# A helical minibinder for a DUF523 domain protein

A glutamate on a strand of the target, a bacterial DUF523 domain-containing protein, lay within reach of both helices of the starting 65-residue minibinder, meeting an isoleucine from one and two lysines from the other. All structures and binding effects described here were computed, and none was measured.

Target sequence: MRETVLVSACLLGLATRYDGKRLLEPRARDLLERYRVVPVCPEQLGGLPTPRPPAEILGGDGGAVLSGAARVINARGEDVTGAFLRGAEEVLRLARLLGARQAFLKAQSPSCGLHPLGVTAALLLREGLEVYEWA

Starting binder: QPPPGSPETKARNRRLEARIAELIQEHADIDSRHFDTSSPELKRRYEAQMAAVRAEKQAAKGQLQ

The predicted pose of the binder on its target:
Amino acid sequence: MRETVLVSACLLGLATRYDGKRLLEPRARDLLERYRVVPVCPEQLGGLPTPRPPAEILGGDGGAVLSGAARVINARGEDVTGAFLRGAEEVLRLARLLGARQAFLKAQSPSCGLHPLGVTAALLLREGLEVYEWA
Amino acid sequence: QPPPGSPETKARNRRLEARIAELIQEHADIDSRHFDTSSPELKRRYEAQMAAVRAEKQAAKGQLQ
């Protein structure tokens, strides 16, 4: 039985980027061959549309958002922190439901990135998952 | 420098946040052009432009109180 892993939906070619464009990640086939893959988009799981205004963390990184020290603002100046937190928690709920211990997440995302640390990535790391960042 | 929470600090923070929102949009516009081209030269130029925008965002974020 193959291990179940979470993968940012956009890396699999789903139209879940903030701009609605499809990312073609050539390495995604390797994941599909090795793992039972579950696609996730934390921003959509948090109730945000596609397309949506791009967002960024202010006042720290994703860990600071989890602690309440930072917030997430979009290009329209709107506070979308609640949506990011809800999405992160839904991803964690999926991980626990499915027994997933690894996540392959999209780089340069205020939700999914590691460098800088996104909100979902921060929550998964805090809860003991292995998180890997993919371009 | 005015203290945190003062009317002056709040006004400065609002101006910084408005500028940051503009820079978020500017980065996204460059990202769209980067996404749409297959030219390695143009991709490198857009990457340099996005790096400059990120640096300006980080500087503005660092000034928030």
């Amino acid at each position: 039985m193959r291990e179940t892993v979470l993968v940012s939906a956009c890396l699999l070619g789903l139209a879940t980027r903030y701009d609605g464009k499809r990312l073609l990640e050539p390495r995604a086939r390797d994941l599909l061959e090795r793992y039972r893959v579950v696609p996730v988009c934390p921003e959509q799981l948090g109730g945000l549309p596609t397309p949506r205004p791009p967002a960024e963390i202010l006042g720290g990184d994703g860990g600071a958002v989890l602690s309440g020290a930072a917030r997430v603002i979009n290009a329209r100046g709107e506070d979308v922190t609640g949506a990011f937190l809800r999405g992160a928690e839904e991803v964690l709920r999926l991980a626990r439901l499915l027994g997933a211990r690894q996540a392959f997440l999209k780089a340069q995302s205020p939700s999914c990135g590691l460098h800088p640390l996104g909100v979902t990535a921060a929550l998964l790391l805090r809860e003991g998952l292995e998180v890997y960042e993919w371009a | 420098q005015p203290p945190p929470g003062s009317p002056e600090t709040k006004a400065r923070n609002r101006r910084l946040e408005a500028r940051i929102a503009e820079l978020i949009q500017e980065h996204a516009d460059i990202d769209s052009r980067h996404f749409d081209t297959s030219s390695p030269e143009l991709k490198r130029r857009y990457e340099a432009q996005m790096a400059a925008v990120r640096a300006e965002k980080q500087a503005a974020k660092g000034q928030l109180q």

That glutamate, target E56, formed salt bridges with K57 and K61 of the binder's second helix. Along the first helix, binder E17 paired with target R71, and binder I24 rested against target P54, E56 and A75. Farther along, binder D31, S32, F35 and D36 met the target loop around R17 and K21.

Mutant 1. D31→T, in the first helix, left predicted binding about the same. The aspartate had paired with target R17 and hydrogen-bonded to target Y18, whereas threonine only grazed Y18. Relief of repulsion from nearby target D19 may have offset those losses. The starting design was kept.

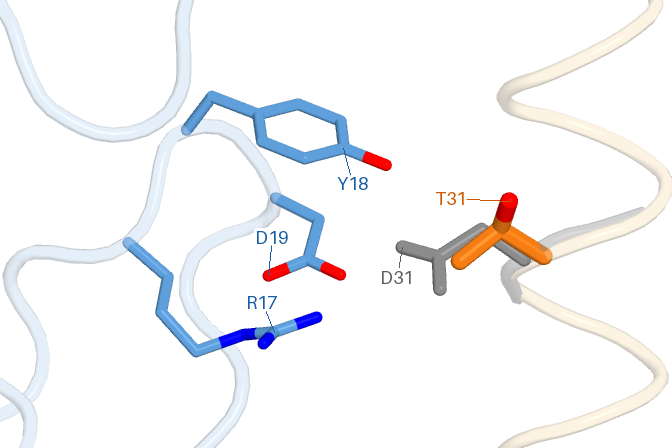
D31→T beside target R17, Y18 and D19, with the old side chain gray, the new one orange and target residues blue. Each close-up shows one of several predicted models, with close polar atoms joined by dashes; the discussion ignores those that don't recur across predictions.

Mutant 2. I24→K made the modelled interaction far weaker than in the starting design. Isoleucine had packed against target P54, E56 and A75, and with lysine the binder could not be placed reliably. Burying a charge against proline and alanine probably cost more than the neighboring glutamate could repay.

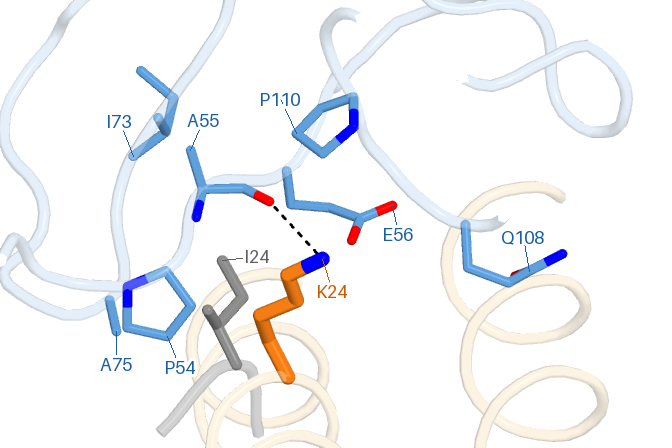
I24→K among target residues including P54, E56 and A75.

Mutant 3. I24→F was predicted to bind worse. The ring kept isoleucine's partners and added target A55, but the binder shifted. Its F35 gained target L23 and L24, while its E17, I20 and A21 lost target R71, L58 and A75, respectively. The bulkier side chain seemed to lever part of the helix away.

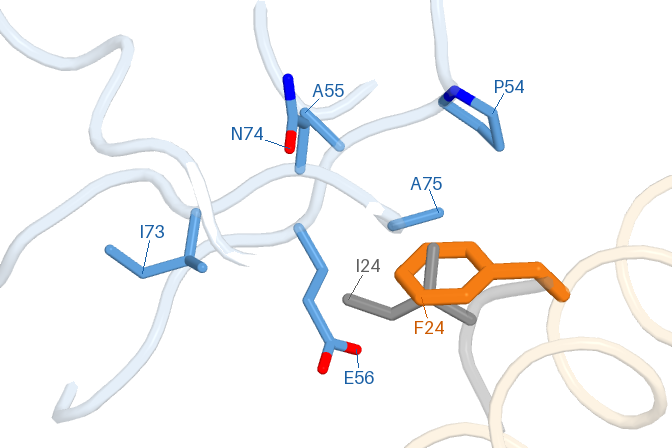
I24→F with target P54, A55, E56 and A75.

Mutant 4. Q58→T with K61→R, both in the second helix, was expected to hurt. Binder position 58 had no lasting contact before or after. Arginine still touched target L58 but lost lysine's salt bridge to target E56 and hydrogen bond to the target I57 backbone. In the shifted complex it lay near target R71, a plausible source of repulsion, though neither mutation was tested alone.

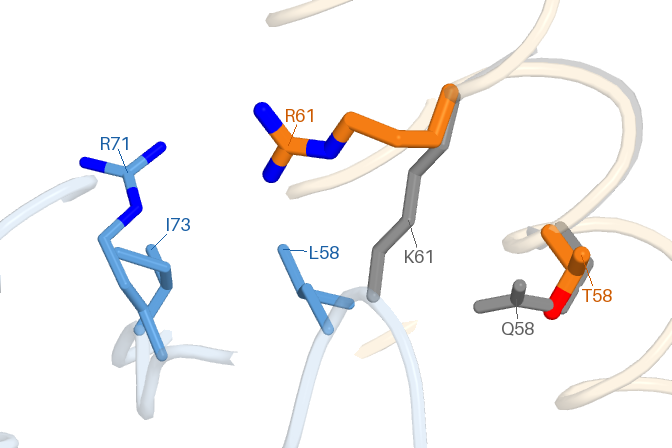
Q58→T and K61→R with target L58, R71 and I73.

Mutant 5. E17→D weakened the modelled interaction. Glutamate had formed a salt bridge with target R71, which aspartate scarcely reached. The charge was unchanged, so a side chain one carbon shorter was the likely problem.

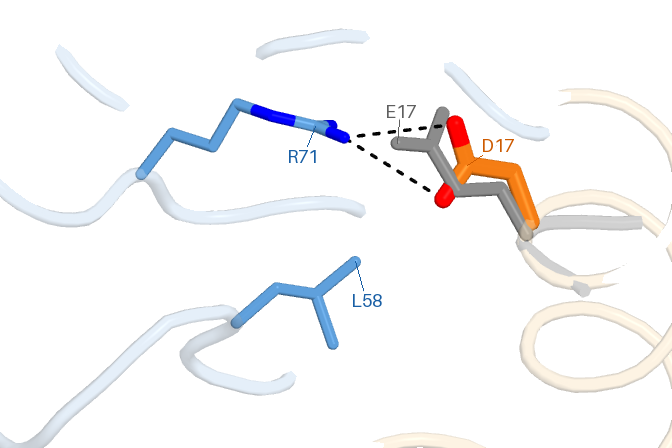
E17→D near target L58 and R71.

Mutant 6. A28→G was predicted to bind better and became the best design so far. Alanine had packed against target Y18 and P54; glycine instead made a backbone hydrogen bond to Y18. Binder S32 gained target D19 and binder I24 gained target A55, although binder I20 lost its packing and D36 its salt bridge. Glycine usually destabilizes a helix, but removing the methyl group may have let this one settle closer.

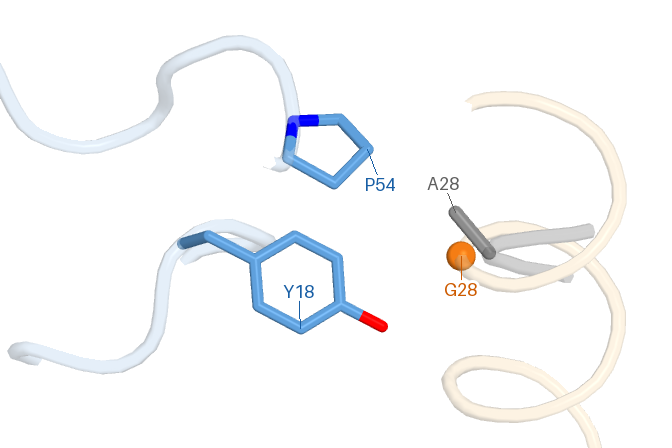
A28→G beside target Y18 and P54.

Mutant 7. G28→F with D31→F was expected to hurt greatly relative to the new glycine design. Both original residues had hydrogen-bonded to target Y18, and the aspartate had also paired with target R17. No dependable complex emerged with the two rings. Crowding was a plausible cause, but the mutations' effects could not be separated.

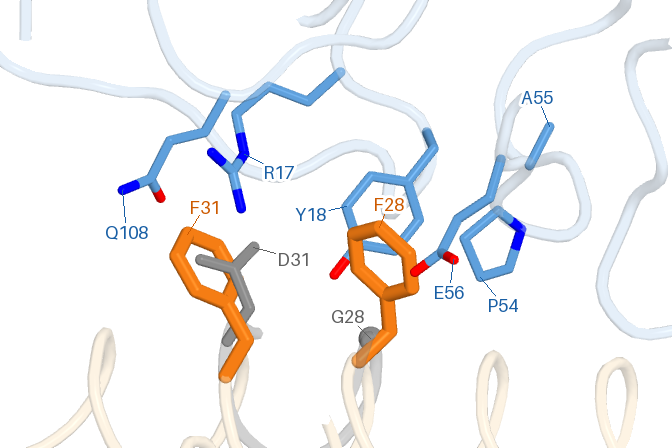
G28→F and D31→F with target residues including R17, Y18 and P54.

Mutant 8. With G28→V, the modelled interaction became far weaker. Glycine's backbone had bonded to target Y18, while the valine mutant found no convincing placement. Glycine, alanine and valine fared progressively worse, suggesting very little room at this point on the helix.

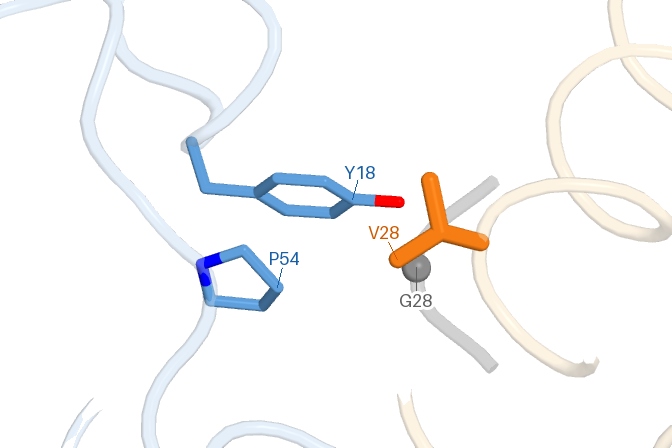
G28→V next to target Y18 and P54.

Mutant 9. E17→P was predicted to bind much worse. It removed the carboxylate that had paired with target R71, and the binder's position became uncertain. Proline also lacks the backbone hydrogen needed for helical hydrogen bonding, so it may have distorted the first helix.

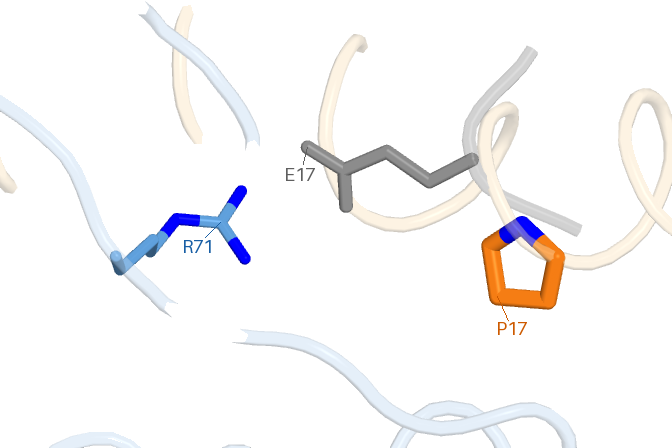
E17→P with target R71.

Mutant 10. K61→A sharply weakened the modelled interaction. Lysine had paired with target E56, hydrogen-bonded to the target I57 backbone and lain against target L58. The mutant gave no trustworthy arrangement, probably because alanine offered neither the charged tip nor the long nonpolar stem that this strand accommodated.

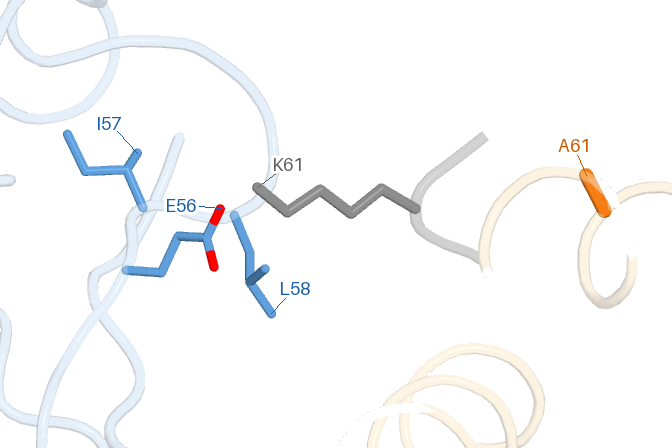
K61→A with target E56, I57 and L58.

Mutant 11. Q25→V was expected to hurt considerably. In the best design so far, this first-helix glutamine rested on target P54 and A75; with valine, the docking was unresolved. Valine is shorter and branches close to the backbone, so it may have been unable to cover the same surface.

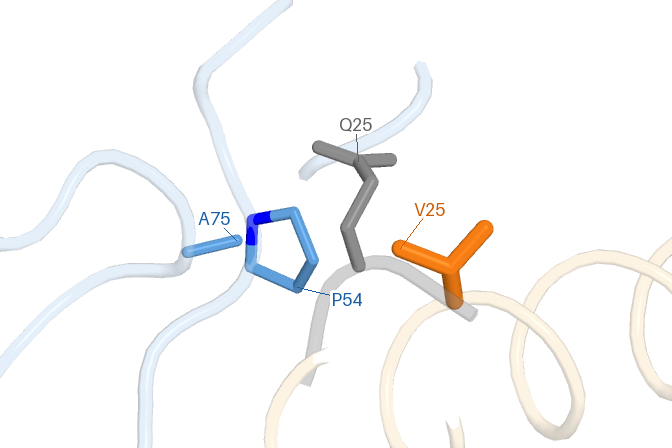
Q25→V near target P54 and A75.

Mutant 12. Q25→A was predicted to bind far worse. Without glutamine against target P54 and A75, the binder again had no reliable placement. Alanine favors helices, so poor helix formation could not readily explain both this result and valine's. Loss of glutamine's reach or polarity fitted both.

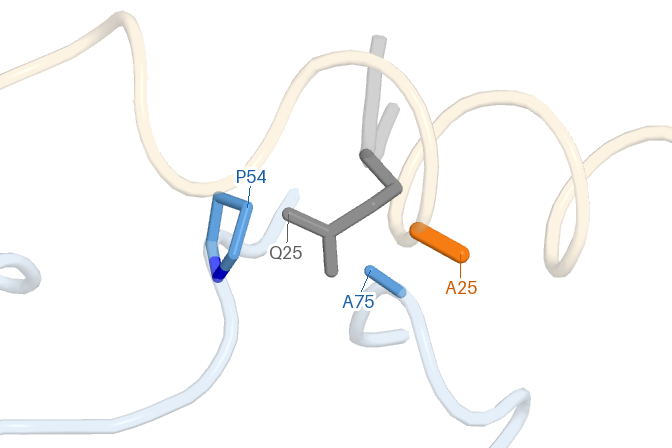
Q25→A with target P54 and A75.

Mutant 13. I24→L made the modelled interaction much weaker. Isoleucine had fitted against target P54, A55, E56 and A75, yet its isomer yielded no credible complex. Alongside the lysine and phenylalanine mutants, this suggested that the patch selected for side-chain shape as well as hydrophobicity.

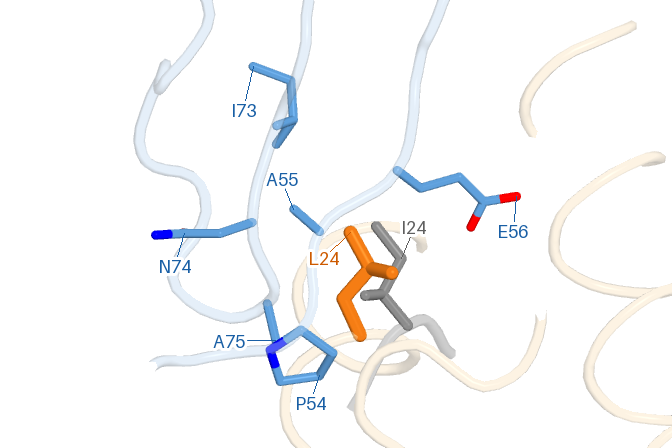
I24→L among target P54, A55, E56 and A75.

Mutant 14. E17→Q with S32→Y was expected to hurt badly. The first mutation removed the charge facing target R71, and the second put a large ring where serine had hydrogen-bonded to target D19 and K21. The new contacts could not be established, and either change might have been responsible.

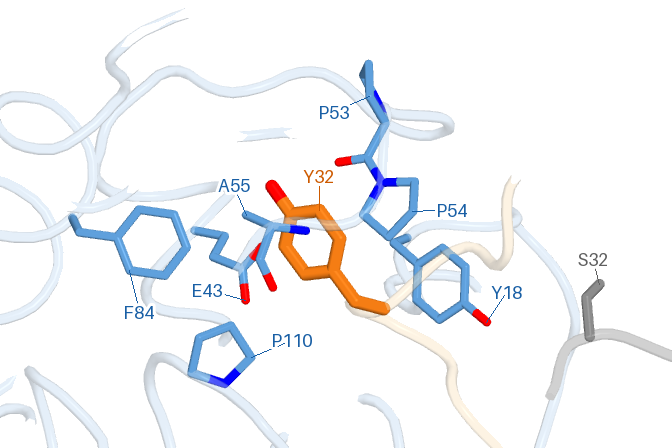
S32→Y with target residues including Y18, P53 and P54.

Mutant 15. K57→I strengthened the modelled interaction and joined A28→G in the best design so far. Lysine's salt bridge with target E56 gave way to glancing contact with target E56 and L58. Binder H27 now hydrogen-bonded to target E56, and binder I24 traded target P54 for I73, while binder E17 lost its salt bridge. Since isoleucine itself touched so little, the benefit may have come from these rearrangements.

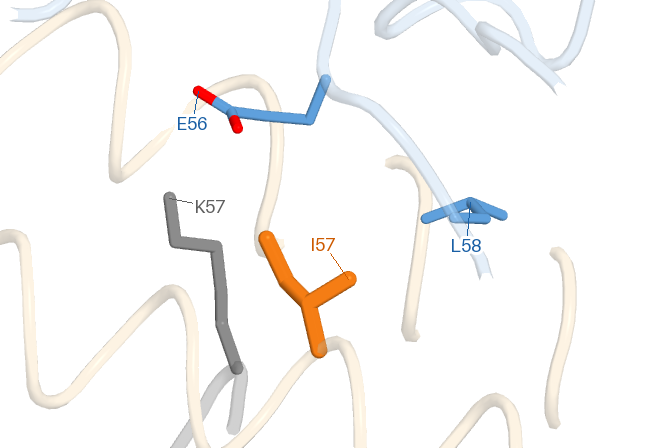
K57→I beside target E56 and L58.

Mutant 16. A21→M with Q58→T was predicted to bind worse than that design. Methionine extended alanine's contact with target A75 to I73 and G77. Threonine lost the hydrogen bonds that binder Q58 had by then formed with the backbone of target I57 and G59. The binder moved, regaining its bridge to target R71 but losing the hydrogen bond from its H27 to target E56. Neither mutation could be blamed alone.

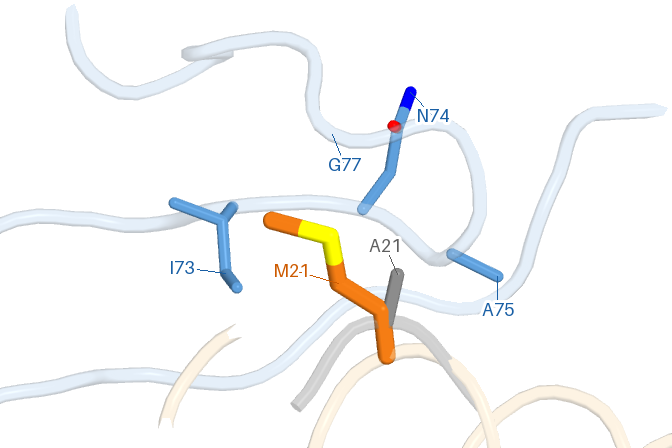
A21→M with target I73, N74, A75 and G77.

Mutant 17. R12→S with F35→N made no appreciable difference to predicted binding and was not kept. Binder position 12 had no persistent target contact either way. Phenylalanine had touched target R17, K21, R22, L23 and K106; asparagine kept R17 and L23 and hydrogen-bonded to the R22 backbone. Binder R54 also paired with target E56, so polar contacts may have compensated for lost packing.

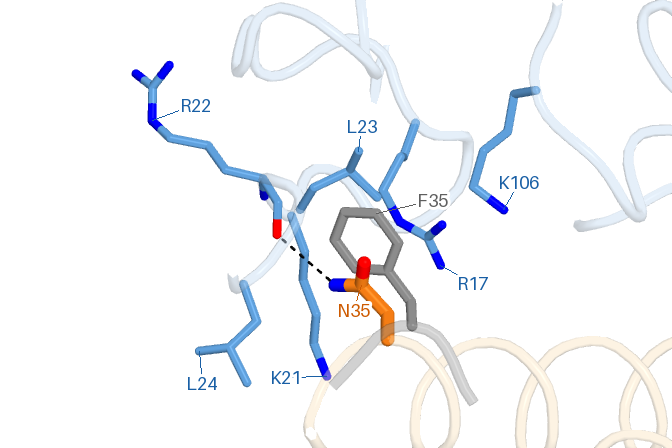
F35→N with target R17, K21, R22, L23, L24 and K106.

Mutant 18. F35→N with Q58→D was expected to help, and both mutations entered the best design so far. In place of phenylalanine's broad packing, asparagine touched target R17 and L23 and hydrogen-bonded to the backbone of both target R22 and L24. Aspartate gave up glutamine's backbone bonds and sat near the like-charged target E56, so its own contacts did not explain the gain. The binder shifted, bringing its E17 to target R71 and L58 and its I24 back to target P54. The pair may have worked through this repositioning.

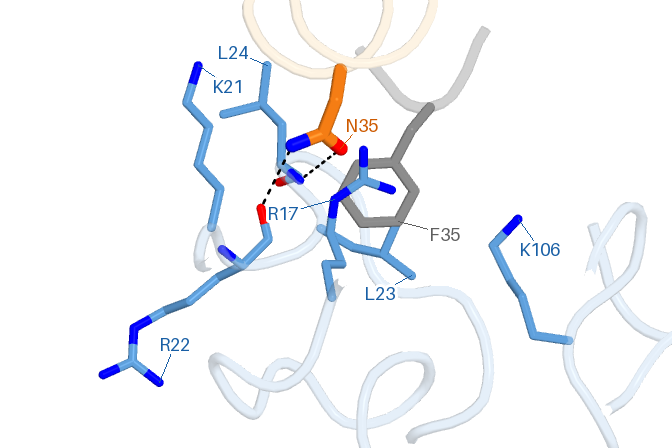
F35→N beside target residues including R17, R22, L23 and L24.

Mutant 19. E17→I left the modelled interaction far weaker and was discarded. Glutamate had touched target L58 and paired with target R71. Isoleucine lay instead against target P54, A55, E56, N74 and A75, largely the patch that binder I24 had occupied. An extra hydrophobic residue may have encouraged a less favorable alignment of the helix.

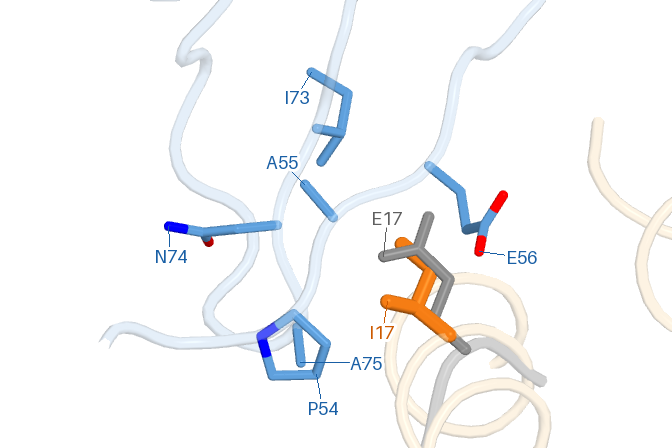
E17→I with target P54, A55, E56, N74 and A75.

The best design overall was mutant 18, which carried A28→G, F35→N, K57→I and Q58→D and was predicted to bind far better than the start, with a confidently modelled interface.

Final binder: QPPPGSPETKARNRRLEARIAELIQEHGDIDSRHNDTSSPELKRRYEAQMAAVRAEIDAAKGQLQ

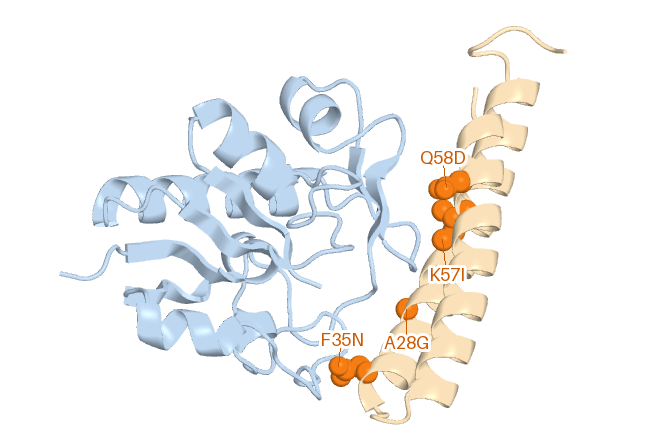
The final complex, with the target pale blue, the binder pale orange and side chains that differ from the start as orange spheres.

Against this target, the predictions favored a closely fitted first helix: isoleucine at binder position 24 against the patch around target P54 and A75, glutamine beside it at 25, and glycine at 28 next to target Y18. They also favored two long charged side chains, binder E17 facing target R71 and binder K61 reaching target E56 and the adjacent backbone.

Other binder positions allowed more freedom. Position 57 did better with isoleucine than with a salt-bridging lysine, and position 31 accepted threonine. Asparagine at 35 suited the backbone of the target loop, although its predicted benefit appeared only together with aspartate at 58.

The predictions argued against bulk at binder position 28, short side chains at 25 or 61, and every tested replacement for binder E17 or I24. At those two positions, even aspartate for glutamate or leucine for isoleucine was expected to hurt, so length and shape appeared to matter along with charge and hydrophobicity.